# Side-chain swaps in a minibinder against an Acinetobacter DUF7710 protein

A helical phenylalanine stood out in this site on the DUF7710 domain-containing protein from Acinetobacter. The 94-residue starting minibinder laid its sheet over that ring, while its first strand paired with a neighboring target strand.

Target sequence: MNDDYIWVIQSSENLNIIGCFIQKNEAEKYIFENKLKCILTKYPVNITVYDWVIQKEFWQPKNDLQRNSKFRARFSSAYLEHEHYFQEL

Starting binder: SLPKKIKEKAKELAKEIKKLGFEFVYRMMADESDGEIYYVAFIRLKDDERKVEGYFIVRVPASEEDPDEAAERVKEEFRENIEEFLEELEESEQ

The two are predicted to dock like this:
Amino acid sequence: MNDDYIWVIQSSENLNIIGCFIQKNEAEKYIFENKLKCILTKYPVNITVYDWVIQKEFWQPKNDLQRNSKFRARFSSAYLEHEHYFQEL
Amino acid sequence: SLPKKIKEKAKELAKEIKKLGFEFVYRMMADESDGEIYYVAFIRLKDDERKVEGYFIVRVPASEEDPDEAAERVKEEFRENIEEFLEELEESEQ
Repeated sequence: MNDDYIWVIQSSENLNIIGCFIQKNEAEKYIFENKLKCILTKYPVNITVYDWVIQKEFWQPKNDLQRNSKFRARFSSAYLEHEHYFQEL
Repeated sequence: SLPKKIKEKAKELAKEIKKLGFEFVYRMMADESDGEIYYVAFIRLKDDERKVEGYFIVRVPASEEDPDEAAERVKEEFRENIEEFLEELEESEQ
């Protein structure tokens, strides 16, 4: 299995994706240097979250309704490893 | 508190590192992940003359039961990472 990942920064102010990084430490550098309140999420590359959770055997569709476009769209960053930087200390 | 104790340990490190000619920056943020709160400490070392930077992150649960011991562990983890960075820098200059 190819487990290429990127780290995506999503701003807490408006939920915009503002950057993608191959190395986590470069994303962390950006967050801390700018004191950014954000969500940092680990996305697999070349695969959707829906297909990724099936590939990892975390979940499987039981019927064709669970394979349609509306259901595929429900699989989001909540299933992925993520860190929510919510407060500067 | 744990954040305060970690900051005090970072200040101890700062005194040692500044003698080596580096700028030292410390930051901390709170992070929530899988329902747990973490304190995430960040240190940047910078030497403008040599044009080098190092970045270091140590992440610790807010639920640590012994904050003094946890802060000391954070300091030692930073020290180990910084020493590795300095060794790599010295090797690259040879």

All structures and changes in binding came from computation, and none was measured. Residues are the binder's unless labeled as the target's, and "the parent" means the best design at the time.

## 1. D34→R and Y55→I

Loop residue D34 had no lasting target contact, while Y55, on strand 3, lay against target K29 and hydrogen-bonded to it. Predicted affinity improved over the start, and both swaps were kept.

I55 still touched target K29, and R34 found no steady partner. The hydrogen bond was apparently dispensable, though neither swap could be credited alone.

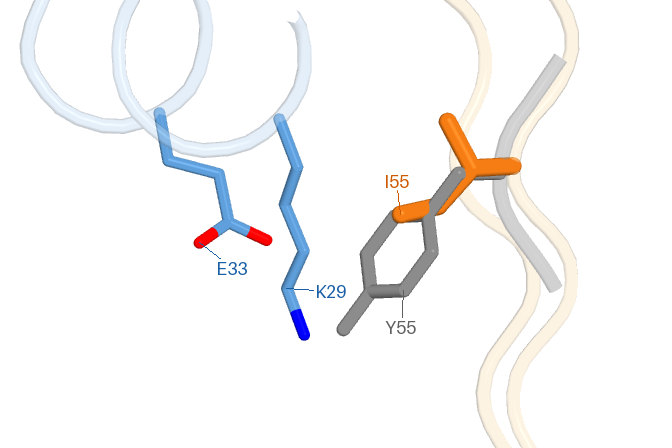
Y55→I near target K29 and E33, with the old side chain gray, the new one orange and target residues blue. These views use one predicted model apiece and draw its polar contacts as dashes; the text follows the consensus of the predictions, so the two can differ.

## 2. F42→E and E53→K

F42, on strand 2, rested on target F32, and E53, on strand 3, formed a salt bridge with target K29. As modeled, the pair appeared to impair binding severely, so the parent stayed.

No reliable complex emerged. A carboxylate against the ring or a lysine facing another lysine could each have been responsible.

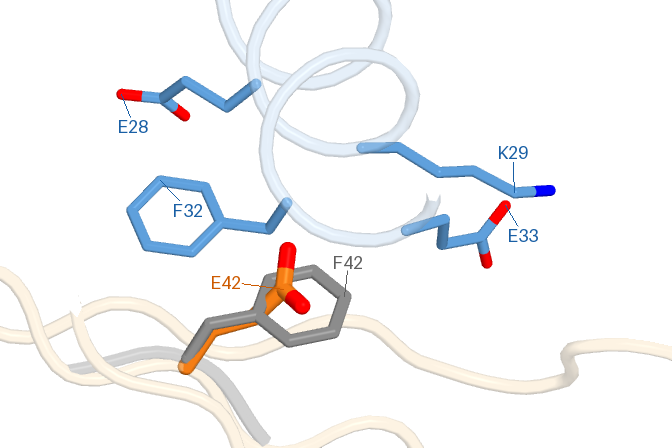
F42→E overlaid on the parent's pose, near target K29, F32 and E33.

## 3. I55→F

Consider I55→F, which replaced a side chain touching target K29. It improved predicted binding and was carried forward.

F55 reached target N25 as well as K29. Elsewhere, M29 picked up target K37 and F42 picked up target E33. A flat, nonpolar ring probably covered this helix better, although the contacts did not explain why the similar tyrosine might be less suitable.

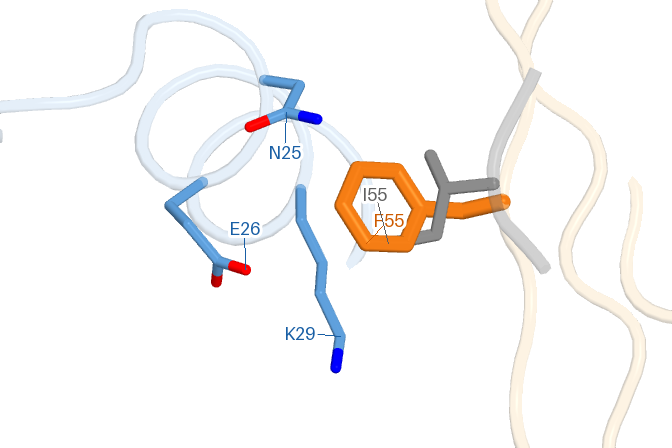
I55→F beside target N25, E26 and K29.

## 4. R44→F

R44, on strand 2, formed a salt bridge with target E33. Binding-wise, the R44→F variant was predicted to be badly impaired, and it was dropped.

The binder could not be placed with confidence. Phenylalanine cannot pair with a carboxylate, so the lost charge was the likely cause.

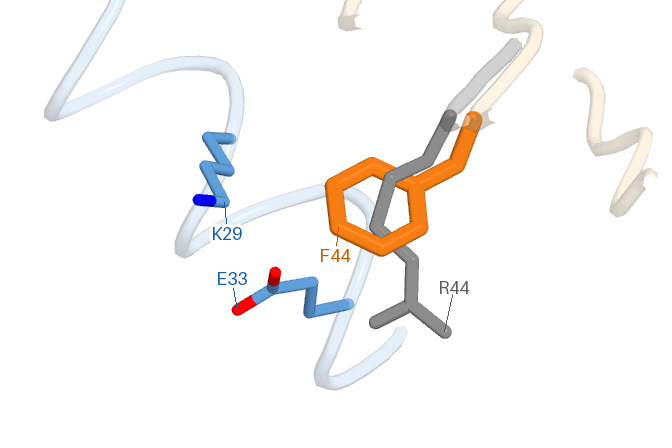
R44→F near target K29 and E33.

## 5. I57→Y

I57, on strand 3, sat against target E28 and F32. I57→Y was expected to lower affinity sharply and was not kept.

Y57 touched target N25 and E28 but missed F32. M29 also lost target K35 and K37, and D31 lost its hydrogen bond to target H84. The larger ring may have nudged the sheet out of position.

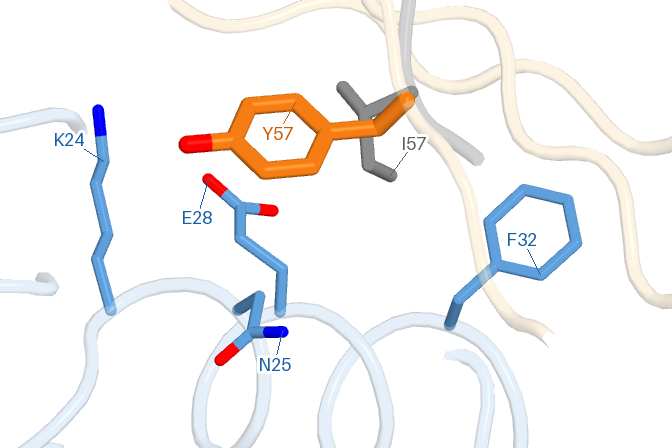
I57→Y among target K24, N25, E28 and F32.

## 6. M29→V

From strand 1, M29 reached target F32, K35, K37, Y85 and E88. With valine there, computed affinity fell far below that of the parent, which stayed.

The model gave no trustworthy arrangement. Short, branched valine probably could not span the target's helix and strand as methionine had.

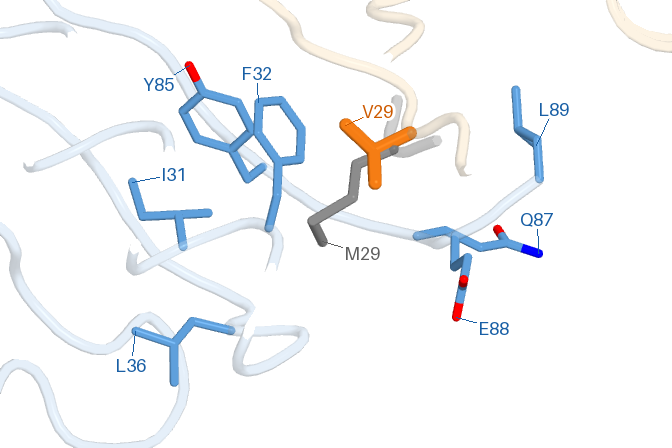
M29→V near target F32, Y85 and E88.

## 7. A30→E

A30, on strand 1, made backbone hydrogen bonds with target F86 and Q87 and nestled against target F86 and L89. The modeled swap appeared to weaken binding greatly and was discarded.

No dependable pose was found. A long, charged side chain may have crowded this nonpolar spot and disturbed the strand pairing.

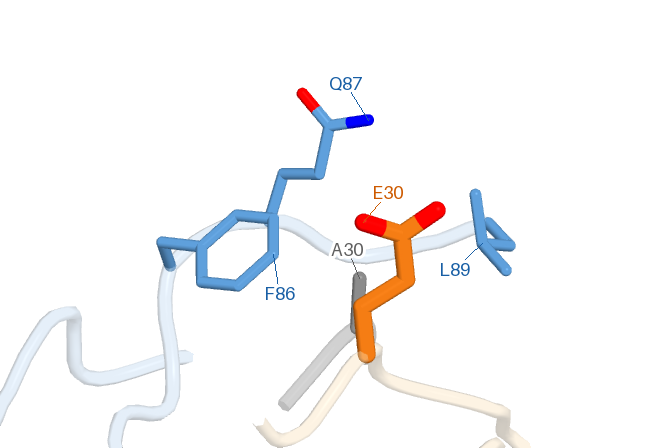
A30→E beside target F86, Q87 and L89.

## 8. M29→W and A30→M

Consider enlarging both M29, between target F32 and Y85, and A30, against target F86 and L89. Predicted binding became much worse, and the parent stood.

The placement was uncertain. Both replacements were hydrophobic, which suggested excess bulk at one position or both.

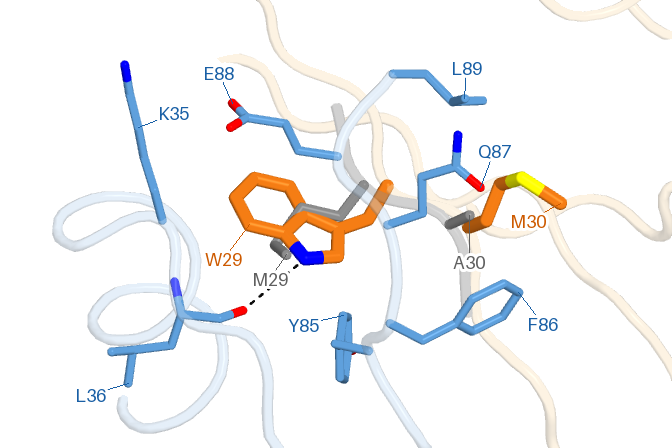
M29→W and A30→M near target K35, Y85, F86 and L89.

## 9. R59→E

R59, on strand 3, formed a salt bridge with target E83. For binding, the R59→E variant was computed to be heavily impaired, and it was set aside.

There was no convincing complex to inspect, but the reversal plausibly turned attraction to target E83 into repulsion.

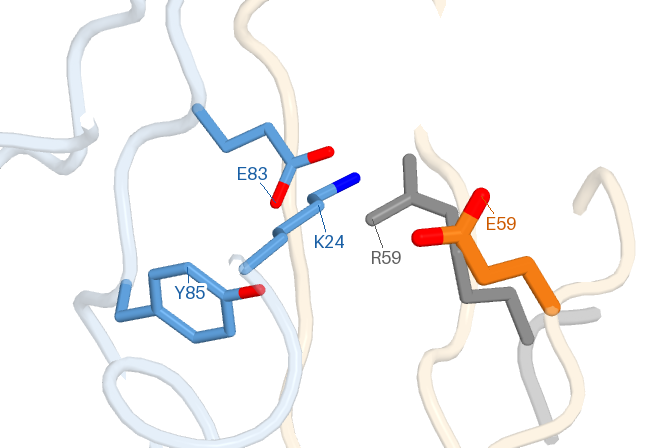
R59→E near target K24, E83 and Y85.

## 10. R27→F and E53→H

R27, on strand 1, leaned on target F32 and the like-charged K35, while E53 paired with target K29. Together the swaps were expected to lower affinity steeply, and neither was kept.

The binding mode was unresolved. Losing the salt bridge may have outweighed any relief of repulsion, or the new ring may have fitted poorly.

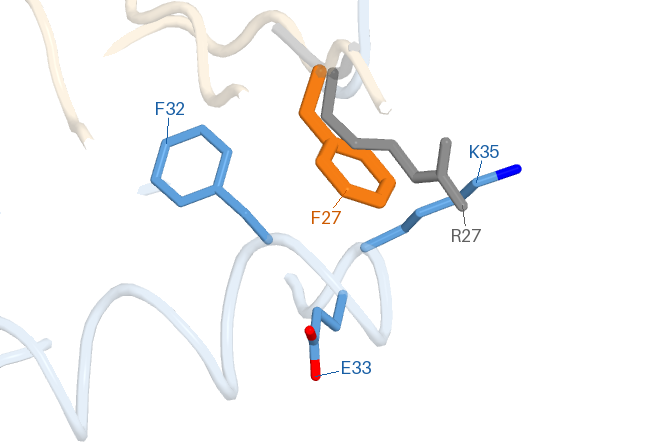
R27→F overlaid on the parent's pose, near target F32, E33 and K35.

## 11. A30→S

This swap added just a hydroxyl to A30, next to target F86 and L89. Predicted affinity dropped far below the parent's, so alanine stayed.

No credible pose resulted. Burying a hydroxyl without a partner could be costly, though the size of the loss remained unexplained.

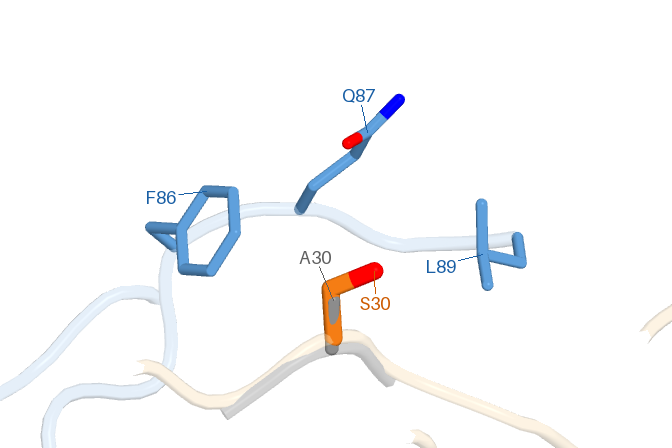
A30→S beside target F86, Q87 and L89.

## 12. R44→E and F55→R

R44 paired with target E33, and F55 covered target N25 and K29. In the model, the combination appeared to damage binding severely, and it was dropped.

New contacts could not be assigned. Each swap probably brought like charges together, E44 with target E33 and R55 with target K29.

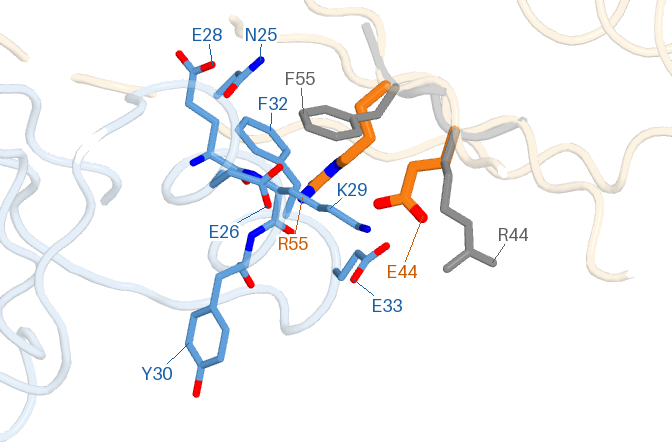
R44→E and F55→R overlaid on the parent's pose, near target N25, K29 and E33.

## 13. F55→D

Consider F55→D, which replaced the ring over target N25 and K29 with a short acid. It worsened predicted binding greatly, leaving the parent in place.

The complex was poorly defined. Even with a target lysine nearby, this position seemed to need nonpolar surface more than an opposite charge.

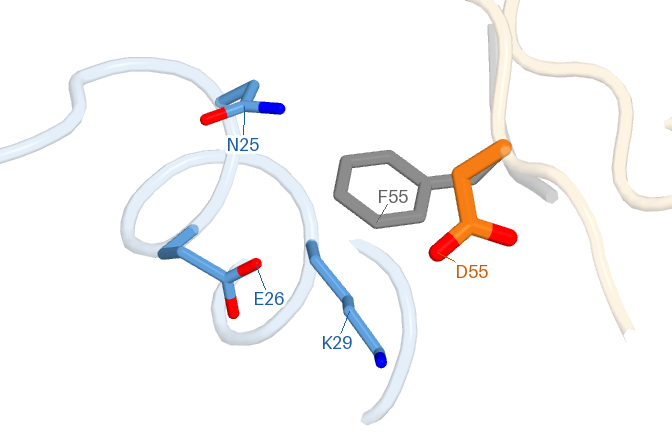
F55→D beside target N25, E26 and K29.

## 14. M28→V and D31→H

On strand 1, M28 touched target L89 and paired with its backbone. D31 lay against target E83 and Y85 and hydrogen-bonded to the backbone of target H84. Binding-wise, the variant was predicted to be far poorer, and it was discarded.

Without a reliable structure, the effects of shortening M28 and adding a ring at position 31 could not be separated.

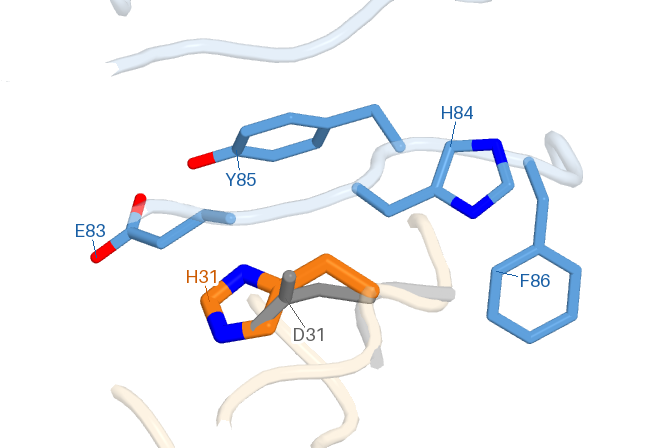
D31→H near target E83, H84, Y85 and F86.

## 15. M29→T and V40→Y

M29 and strand 2's V40 both touched target F32 and Y85. These swaps were expected to cut affinity drastically and were not kept.

No clear docking emerged. Threonine may have left a gap, tyrosine may have crowded the target's rings, or both.

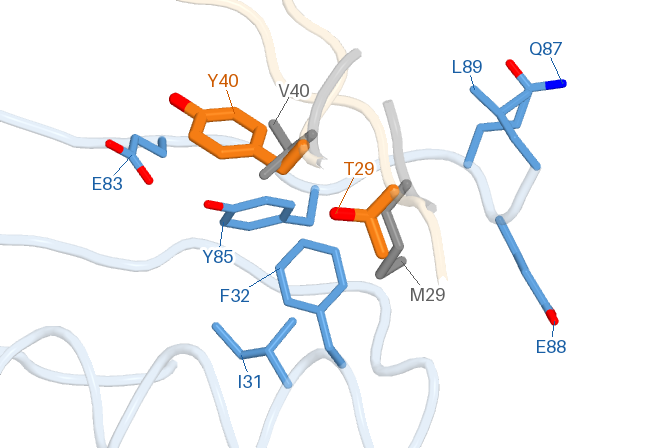
M29→T and V40→Y overlaid on the parent's pose, near target F32 and Y85.

## 16. E32→K

E32, on strand 1, paired with the backbone of target H84 and rested on target F86. Predicted affinity was roughly retained, and the parent stayed.

K32 made the same contacts. Charge apparently mattered little where the backbone and the side chain's carbon stem could do the work.

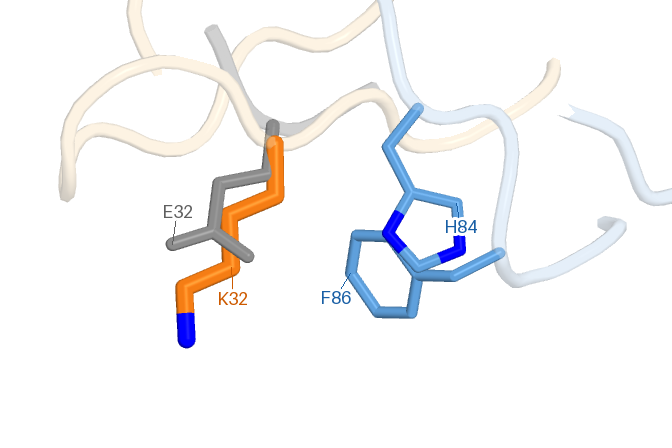
E32→K beside target H84 and F86.

## 17. D31→V

D31 touched target Y85 and bonded to the backbone of target H84, but also sat close to the like-charged target E83. The modeled swap appeared to enhance binding greatly, and this variant became the parent.

V31 lay against target E83 and Y85 without the hydrogen bond. R59 switched its salt bridge to target E28, near target K24, and M29 traded target K35 for Q87. V40 lost target Y85, and I57 lost target F32. Removing the repulsion with a nonpolar, strand-favoring residue probably outweighed those losses.

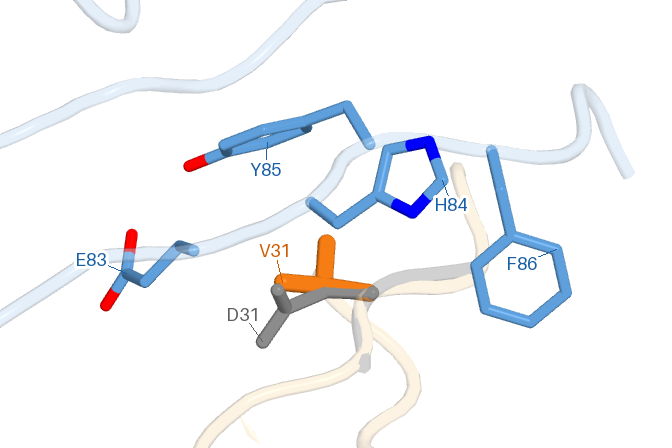
D31→V near target E83, H84, Y85 and F86.

## 18. A30→T

Consider A30→T, which changed the methyl group facing target F86 and L89. It worsened predicted binding and was dropped.

T30 kept the backbone hydrogen bonds and its contact with target F86 but lost target L89, while M29 lost target K37. This position again seemed to prefer something small and nonpolar. Serine had been tried in a different parent, so the two losses were not directly comparable.

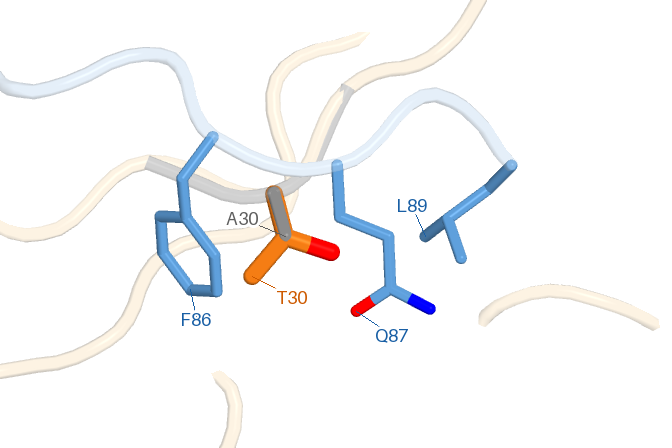
A30→T beside target F86, Q87 and L89.

## 19. I37→K and R59→L

I37, on strand 2, touched target F86, while R59 paired with target E28 near target K24. The swaps were expected to lower affinity sharply, and the parent stood.

The pose was too uncertain to read. A charge beside target F86 or the missing salt bridge could have been to blame.

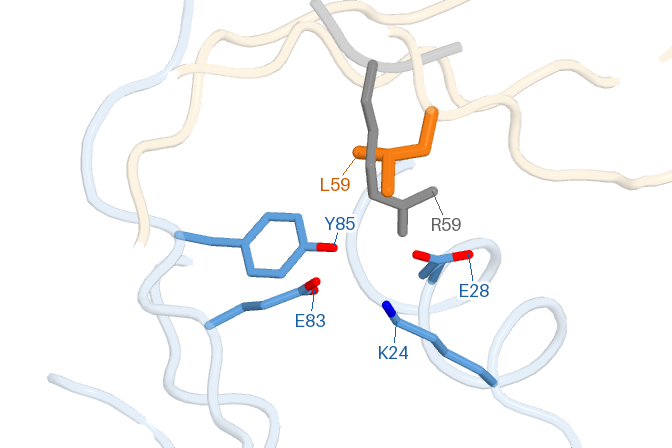
R59→L overlaid on the parent's pose, near target K24, E28 and E83.

## What this target wants

The best design came from trial 17. It carried D34→R, Y55→F and D31→V and was predicted to bind far better than the start, with a confidently modeled interface. In that complex, R34 hydrogen-bonded to the backbone of target Y79 and L80, though its contribution was never isolated.

Final binder: SLPKKIKEKAKELAKEIKKLGFEFVYRMMAVESRGEIYYVAFIRLKDDERKVEGFFIVRVPASEEDPDEAAERVKEEFRENIEEFLEELEESEQ

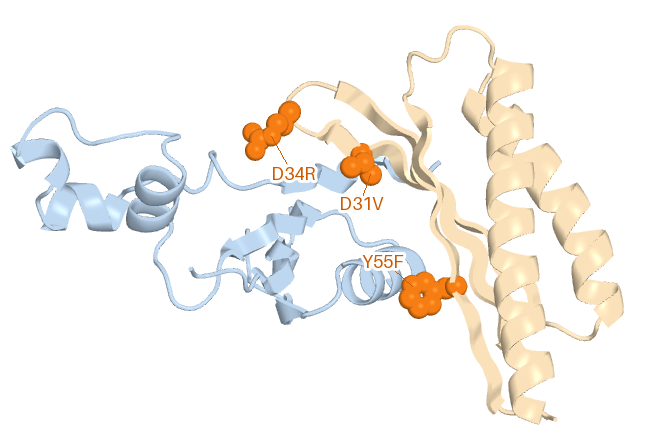
The final complex, with the target pale blue, the binder pale orange and side chains that differ from the start as orange spheres.

The predictions favored a first strand paired along target H84 to L89, with flexible methionine at 29, small alanine at 30 and nonpolar valine at 31. Position 32 accepted either charge. Against the target helix, they favored phenylalanine at 55 and isoleucine at 57, with arginines at 44 and 59 meeting target glutamates. F42 on target F32 and E53 opposite target K29 also looked worth keeping, although both were changed only in double swaps.

The predictions argued against added bulk or polarity at 30, a short side chain at 29, tyrosine at 57, an acid at 31, 55 or 59, and losing the positive charge at 44.